The site on this bacterial RelE/StbE family toxin, an mRNA interferase from a type II toxin-antitoxin system, posed a mixed chemical problem. A binder had to cover a loop bearing aromatic and aliphatic side chains while also accommodating a neighboring cluster of positive charges.

Target sequence: MIYSVKFTHQAEEDIVRLDKPIAQHVSNKIDWLSQSIEYITPFPFGDKYKGKYKLRVGDWRVIYSFEHTTQIITVYAVRHRSEVYKI

Starting design, a 92-residue minibinder: SEEKRQYEAFKKEFERIEKKFDEMLKEGAPIEDFKHLLIALKHIHETTEDYVEHGLSEGKEESRKLRKKALKLLRKMRKLIKKIEEVIRELQ

Here is the predicted structure of the unmutated complex.
Amino acid sequence: MIYSVKFTHQAEEDIVRLDKPIAQHVSNKIDWLSQSIEYITPFPFGDKYKGKYKLRVGDWRVIYSFEHTTQIITVYAVRHRSEVYKI
Amino acid sequence: SEEKRQYEAFKKEFERIEKKFDEMLKEGAPIEDFKHLLIALKHIHETTEDYVEHGLSEGKEESRKLRKKALKLLRKMRKLIKKIEEVIRELQ
């Protein structure tokens, strides 16, 4: 079952700012997520992104949520790992 | 601790996958079930790798112990990945 993917305005801006090879890798991994989400156990973020999950793409993280009833994945941001794992 | 809670969640998910694999072998599950289980296992493996690389504090003794445990868990995951891939090849 393939989920539809929606991007927030912030996510669109984040992706536009990425170098093309990184943006392509991010896009490919989001496509993979849309095809795979029902088979995996998404692991939530801690407090910083409460209610959201992360998808690893090299040094970058796609921050997303999903809804089984509508079969929609919403991408909220694409951030560098250093922003996500601050000590 | 959050680090310990995360490690325990990865371990629990791996154990669930191990148990499901054993059940599927005994029941003679279709190839598609093994392919889906492999997707789940590769995802938790990648998540655990990320935890080892970026999710643990440096310099703390408990974090070093968790790192050792997570590295051992990753080796077990890789072994199971190979077993599931072999089963899929046999069923093709």
């Amino acid at each position: 079952m393939i989920y539809s993917v929606k991007f927030t305005h912030q996510a669109e801006e984040d992706i536009v700012r990425l170098d093309k090879p990184i943006a392509q890798h991010v896009s490919n991994k989001i496509d993979w997520l849309s095809q795979s989400i029902e088979y995996i156990t998404p692991f939530p973020f801690g407090d910083k992104y409460k209610g959201k999950y992360k998808l690893r793409v090299g040094d970058w993280r796609v921050i997303y949520s999903f809804e089984h009833t509508t079969q929609i994945i919403t991408v909220y941001a694409v951030r560098h790992r250093s922003e996500v794992y601050k000590i | 601790s959050e680090e310990k809670r995360q490690y325990e969640a990865f371990k629990k998910e791996f154990e669930r996958i191990e148990k499901k694999f054993d059940e599927m072998l005994k029941e003679g599950a279709p190839i598609e079930d093994f392919k889906h289980l492999l997707i789940a296992l590769k995802h938790i493996h990648e998540t655990t790798e990320d935890y080892v690389e970026h999710g643990l504090s440096e310099g703390k003794e408990e974090s070093r112990k968790l790192r050792k445990k997570a590295l051992k868990l990753l080796r077990k995951m890789r072994k199971l990945i190979k077993k599931i891939e072999e089963v899929i090849r046999e069923l093709q």

All structures and binding effects described here were computed rather than measured. Target residues are labeled as such, and all others belong to the binder.

In the starting design, Ala9 and Phe10 on helix 1 joined Ile44 and Thr47 on helix 2 around target Phe43. Helix 2 also ran past target Tyr39 and offered acidic side chains to the basic cluster. Each candidate was made from, and compared with, the best design so far, called the parent.

## Candidate 1: positions 40 and 46

Glutamate in place of Ala40 and arginine in place of Glu46, both on helix 2, were predicted to weaken binding greatly. Ala40 had grazed target Tyr39 and Ile40, while Glu46 had paired with target Lys29 and rested against target Arg56. The candidate could not be placed reliably. Charge repulsion at position 46 was plausible, but neither substitution was isolated.

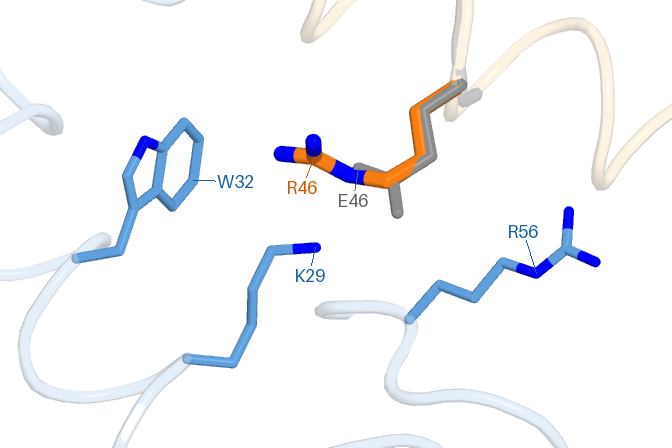
Arginine (orange) in place of Glu46 (gray), overlaid on the parent's pose, with target Lys29, Trp32 and Arg56 (blue). The close-ups each come from a single predicted structure, whose polar contacts are dashed; the text goes by what most predictions agree on, which may be fewer bonds.

## Candidate 2: position 40

With threonine in place of Ala40, the design was far less likely to bind, by the model. No dependable complex emerged to show new contacts. Threonine branches close to the backbone, which may have suited neither the helix nor the space beside target Tyr39 and Ile40.

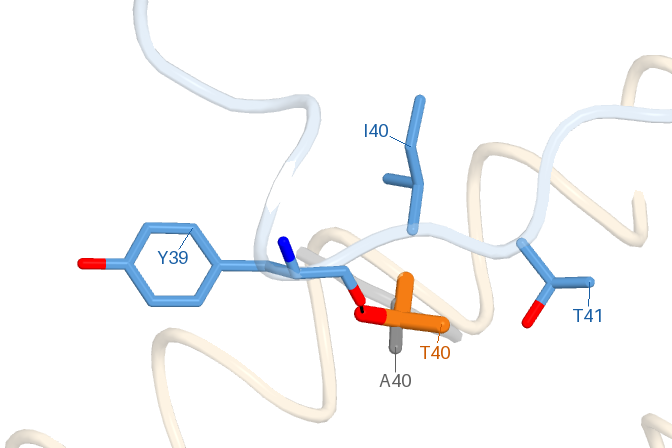
Threonine in place of Ala40, with target Tyr39, Ile40 and Thr41.

## Candidate 3: positions 2 and 49

Aspartate in place of Glu2 and alanine in place of Glu49 weakened predicted binding. Glu2 on helix 1 had lightly touched target Gly46, as Glu49 on helix 2 had target Arg56, and neither replacement held a contact. Asp50 gained a salt bridge to target Arg56, but Glu46 stopped packing against that residue and Ala9 against target Phe43. The lost packing may have outweighed the gain.

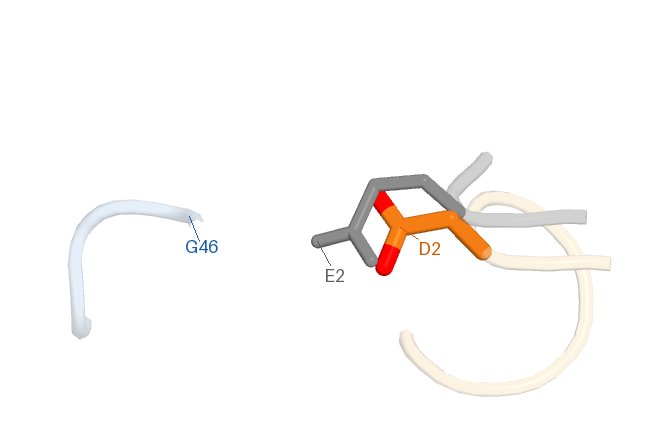
Aspartate in place of Glu2, with target Gly46.

## Candidate 4: position 40

Asparagine in place of Ala40 was predicted to strengthen binding, and this candidate became the parent. Where alanine had scarcely reached, asparagine lay against target Tyr39 and Ile40 and hydrogen-bonded to the backbone of target Thr41. Its amide probably helped by satisfying a polar group on the loop. Glu13 also gained packing with target Thr41, while Ile39 loosened from target Tyr39.

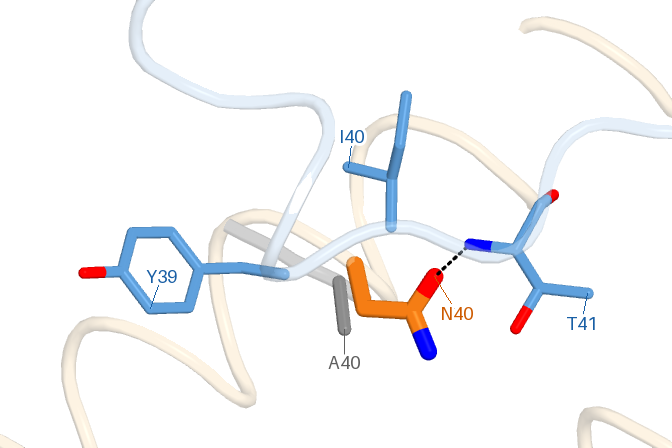
Asparagine in place of Ala40, with target Tyr39, Ile40 and Thr41.

## Candidate 5: positions 10 and 36

Isoleucine in place of Phe10, combined with phenylalanine in place of His36, made binding much less likely, by the model. Position 10 still met target Phe43, and position 36 on helix 2 still met target Tyr39. Glu2 came near the like-charged target Asp47, and His43 gained a hydrogen bond to the target Thr41 backbone. These contacts did not explain so large a loss.

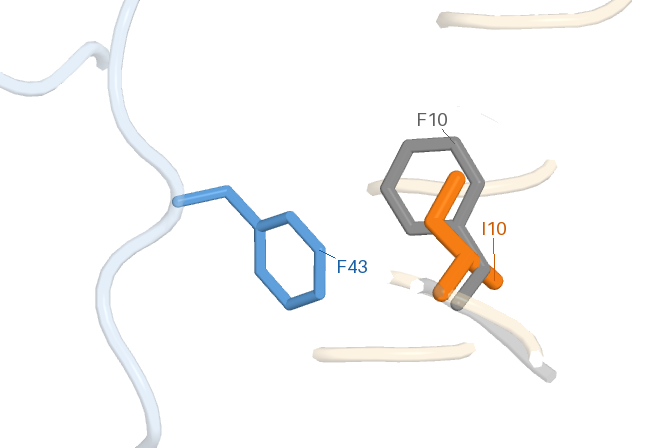
Isoleucine in place of Phe10, with target Phe43.

## Candidate 6: positions 9 and 10

Valine in place of Ala9 and tryptophan in place of Phe10 were predicted to weaken binding. Tryptophan kept the contact with target Phe43, but positions 9, 13 and 44 lost theirs. The added bulk on helix 1 may have disturbed the fit around that ring.

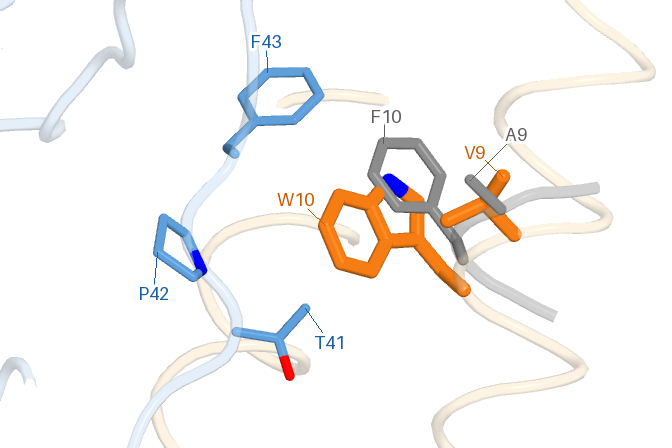
Valine in place of Ala9 and tryptophan in place of Phe10, with target Thr41, Pro42 and Phe43.

## Candidate 7: positions 46 and 54

With aspartate in place of Glu46 and asparagine in place of His54, the design was more likely to bind, by the model, and both were carried forward. The shorter acid switched its salt bridge from target Lys29 to target Arg56. At the end of helix 2, asparagine kept histidine's hydrogen bond to target Arg81 and its contact with target Tyr85, though not its packing against the arginine. Better charge pairing was a possible cause, but the credit could not be divided.

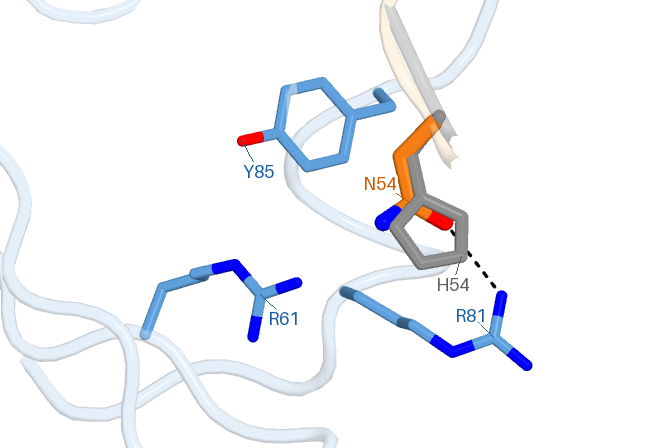
Asparagine in place of His54, with target Arg61, Arg81 and Tyr85.

## Candidate 8: position 47

Tryptophan in place of Thr47 weakened predicted binding. Threonine had touched target Phe43, and the larger ring also reached target Lys54, Leu55 and Arg56. Although hydrogen bonds formed elsewhere, Asp50 lost its salt bridge to target Lys54, and Ala9 and Glu13 came away from target Phe43. The indole seemed to gain its contacts at its neighbors' expense.

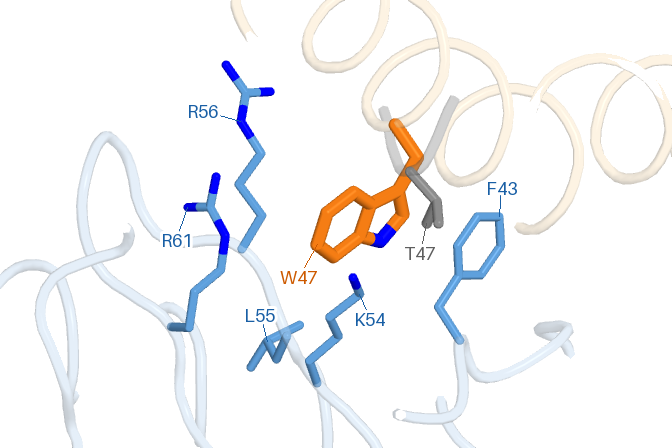
Tryptophan in place of Thr47, with target Phe43, Lys54, Leu55, Arg56 and Arg61.

## Candidate 9: positions 39 and 40

Asparagine in place of Ile39 and tryptophan in place of Asn40 left the design far less likely to bind, by the model. Ile39 had skimmed target Trp32, Ser36, Tyr39 and Ile40, and Asn40 had bonded to the target Thr41 backbone. The new binding arrangement was uncertain, so crowding and lost nonpolar surface remained only possibilities.

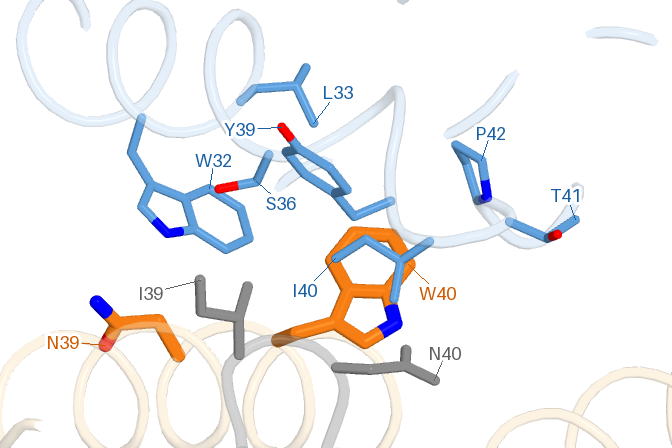
Asparagine in place of Ile39 and tryptophan in place of Asn40, with target Trp32, Ser36, Tyr39, Ile40 and Thr41.

## Candidate 10: positions 5 and 13

On helix 1, glutamine in place of Arg5 and methionine in place of Glu13 were predicted to weaken binding. Position 5 had no lasting contact before or after. Methionine stayed against target Thr41 but lacked glutamate's hydrogen bond to it, and positions 9, 13 and 44 all lost packing with target Phe43. Glu13 may have helped position the binder over the loop, though it was not changed alone.

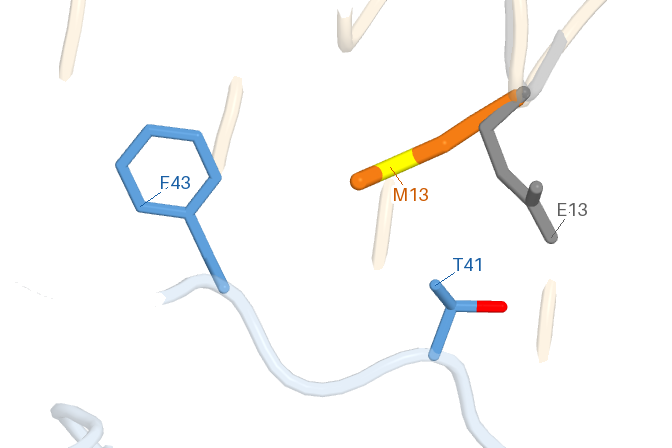
Methionine in place of Glu13, with target Thr41 and Phe43.

## Candidate 11: positions 44 and 47

Alanine in place of Ile44 and glutamine in place of Thr47 were predicted to strengthen binding greatly, giving a new parent. Both positions still touched target Phe43, and glutamine added hydrogen bonds to the backbone and side chain of target Lys54. Glu49 gained a salt bridge to target Arg56, and Ile39 settled against target Tyr39. The longer amide probably reached partners that threonine could not, while alanine's share was unknown.

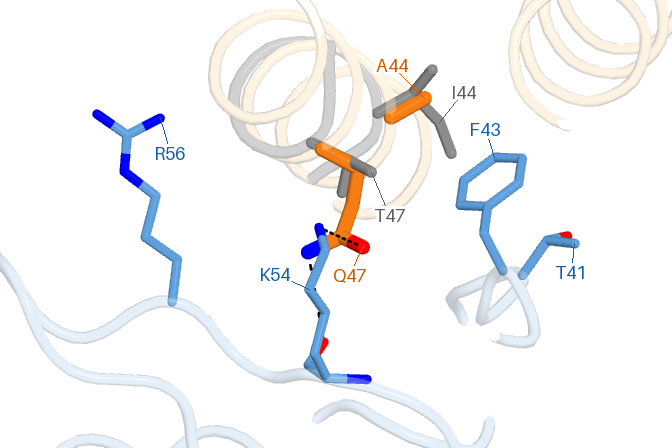
Alanine in place of Ile44 and glutamine in place of Thr47, with target Thr41, Phe43, Lys54 and Arg56.

## Candidate 12: positions 43 and 54

Tryptophan in place of His43 and histidine in place of Asn54 left predicted binding about the same, and the parent stayed. His43 on helix 2 had rested on target Ile40. Tryptophan additionally met target Trp32, Pro42 and Leu55 and bonded to the target Thr41 backbone. Position 54 traded its hydrogen bond to target Arg81 for packing. The effects may have canceled, or both may have been small.

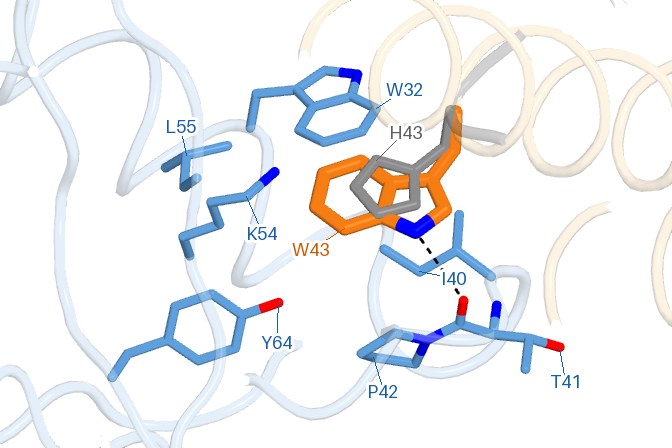
Tryptophan in place of His43, with target Trp32, Ile40, Thr41, Pro42 and Leu55.

## Candidate 13: position 40

With alanine in place of Asn40, the design was about as likely to bind, by the model, and asparagine was retained. The bond to the target Thr41 backbone disappeared, leaving only faint contact with target Tyr39 and Ile40. Substitutions adopted since candidate 4 may have made that bond dispensable.

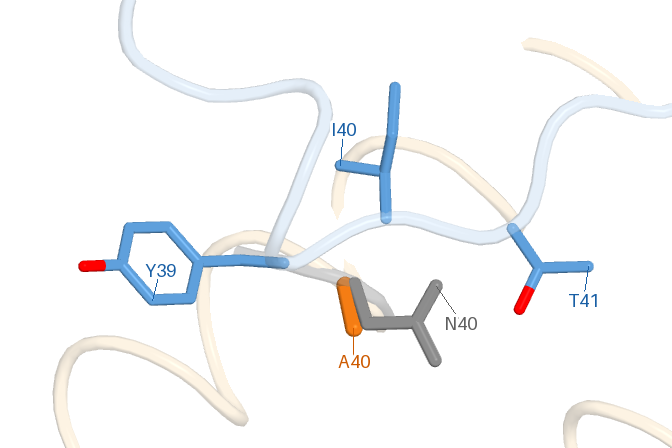
Alanine in place of Asn40, with target Tyr39, Ile40 and Thr41.

## Candidate 14: position 5

Phenylalanine in place of Arg5 made little difference to predicted binding and was not kept. In this parent, arginine hydrogen-bonded to the backbone of target Pro44, whereas phenylalanine found no stable partner. That peripheral bond apparently contributed little.

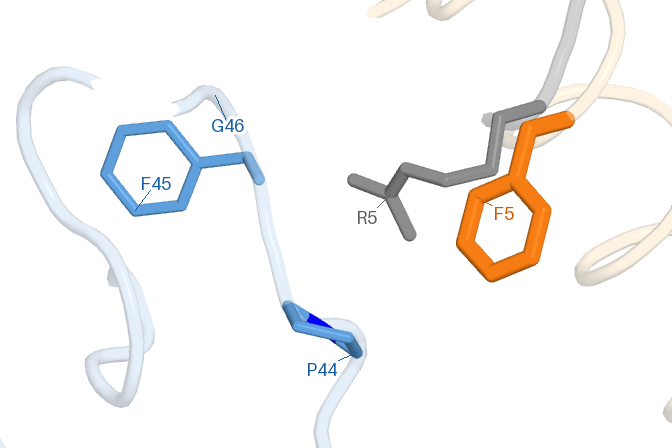
Phenylalanine in place of Arg5, with target Pro44, Phe45 and Gly46.

## Candidate 15: positions 5 and 40

Tyrosine in place of Arg5 and arginine in place of Asn40 left modelled binding essentially unchanged, so the parent stood. The backbone bonds to target Pro44 and Thr41 were lost, and Arg40 only brushed target Tyr39, Ile40 and Thr41. Tolerance of this long, flexible side chain suggested that size alone did not govern position 40.

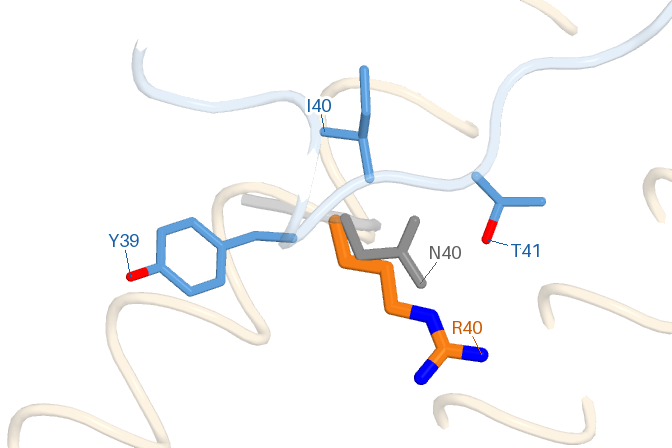
Arginine in place of Asn40, with target Tyr39, Ile40 and Thr41.

## Candidate 16: positions 39 and 55

Tryptophan in place of Ile39 and phenylalanine in place of Gly55 made binding less likely, by the model. Tryptophan kept contact with target Tyr39 and added target Ser36. In the loop after helix 2, phenylalanine lay against target Tyr85, which glycine had hardly reached. These added contacts did not account for the decline.

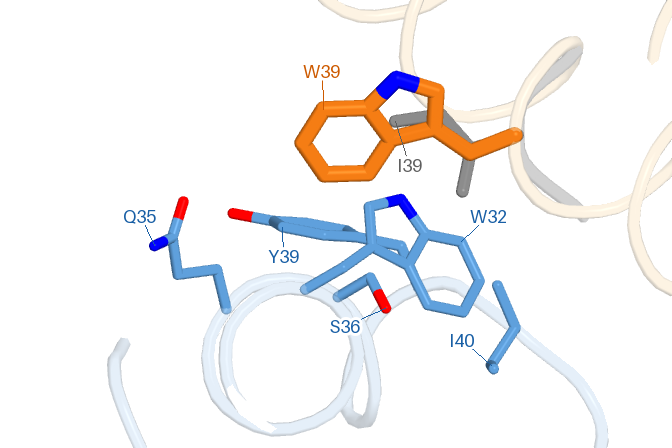
Tryptophan in place of Ile39, with target Trp32, Gln35, Ser36, Tyr39 and Ile40.

## Candidate 17: position 47

Isoleucine in place of Gln47 was predicted to weaken binding sharply. It touched target Phe43 and Lys54 but could not make glutamine's hydrogen bonds to the lysine. Together with the threonine and tryptophan results, this suggested that the position needed a polar group with enough reach, beyond simple packing.

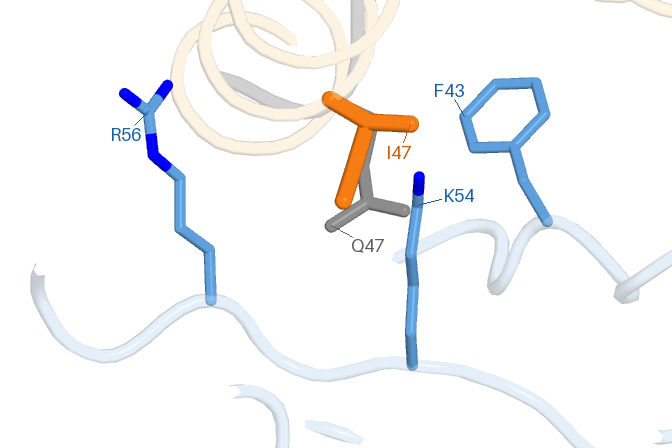
Isoleucine in place of Gln47, with target Phe43, Lys54 and Arg56.

## The design and the site

Candidate 11 was the best overall, far more likely to bind than the start, by the model, and with a confidently predicted interface. It carried Asn40, Ala44, Asp46, Gln47 and Asn54.

Final sequence: SEEKRQYEAFKKEFERIEKKFDEMLKEGAPIEDFKHLLINLKHAHDQTEDYVENGLSEGKEESRKLRKKALKLLRKMRKLIKKIEEVIRELQ

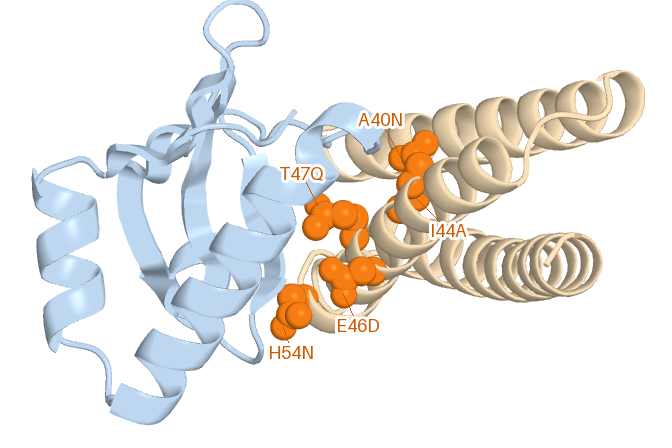
The final complex, with the target pale blue, the binder pale orange and side chains that differ from the start as orange spheres.

The predictions favored a close fit around target Phe43, supplied by small Ala9 and Ala44, aromatic Phe10, and Glu13, which also bonded to target Thr41. The clearest preference was for glutamine at position 47, linking that ring to target Lys54. Acids at positions 46, 49, 50 and 53 complemented target Lys54, Arg56 and Arg61, and the Asn54 amide met target Arg81 and Tyr85. His36, Ile39 and His43 covered target Tyr39 and Ile40. In the final background, positions 5 and 40 tolerated the replacements tried.

The predictions disfavored isoleucine or tryptophan at position 47 and, in the starting background, threonine at 40. Paired substitutions also cautioned against a positive charge at 46, removing the acid at 13 or 49, and reshaping positions 9, 10 or 39. Added aromatic bulk never improved predicted binding, which instead favored well-placed polar groups with the packing around target Phe43 left intact.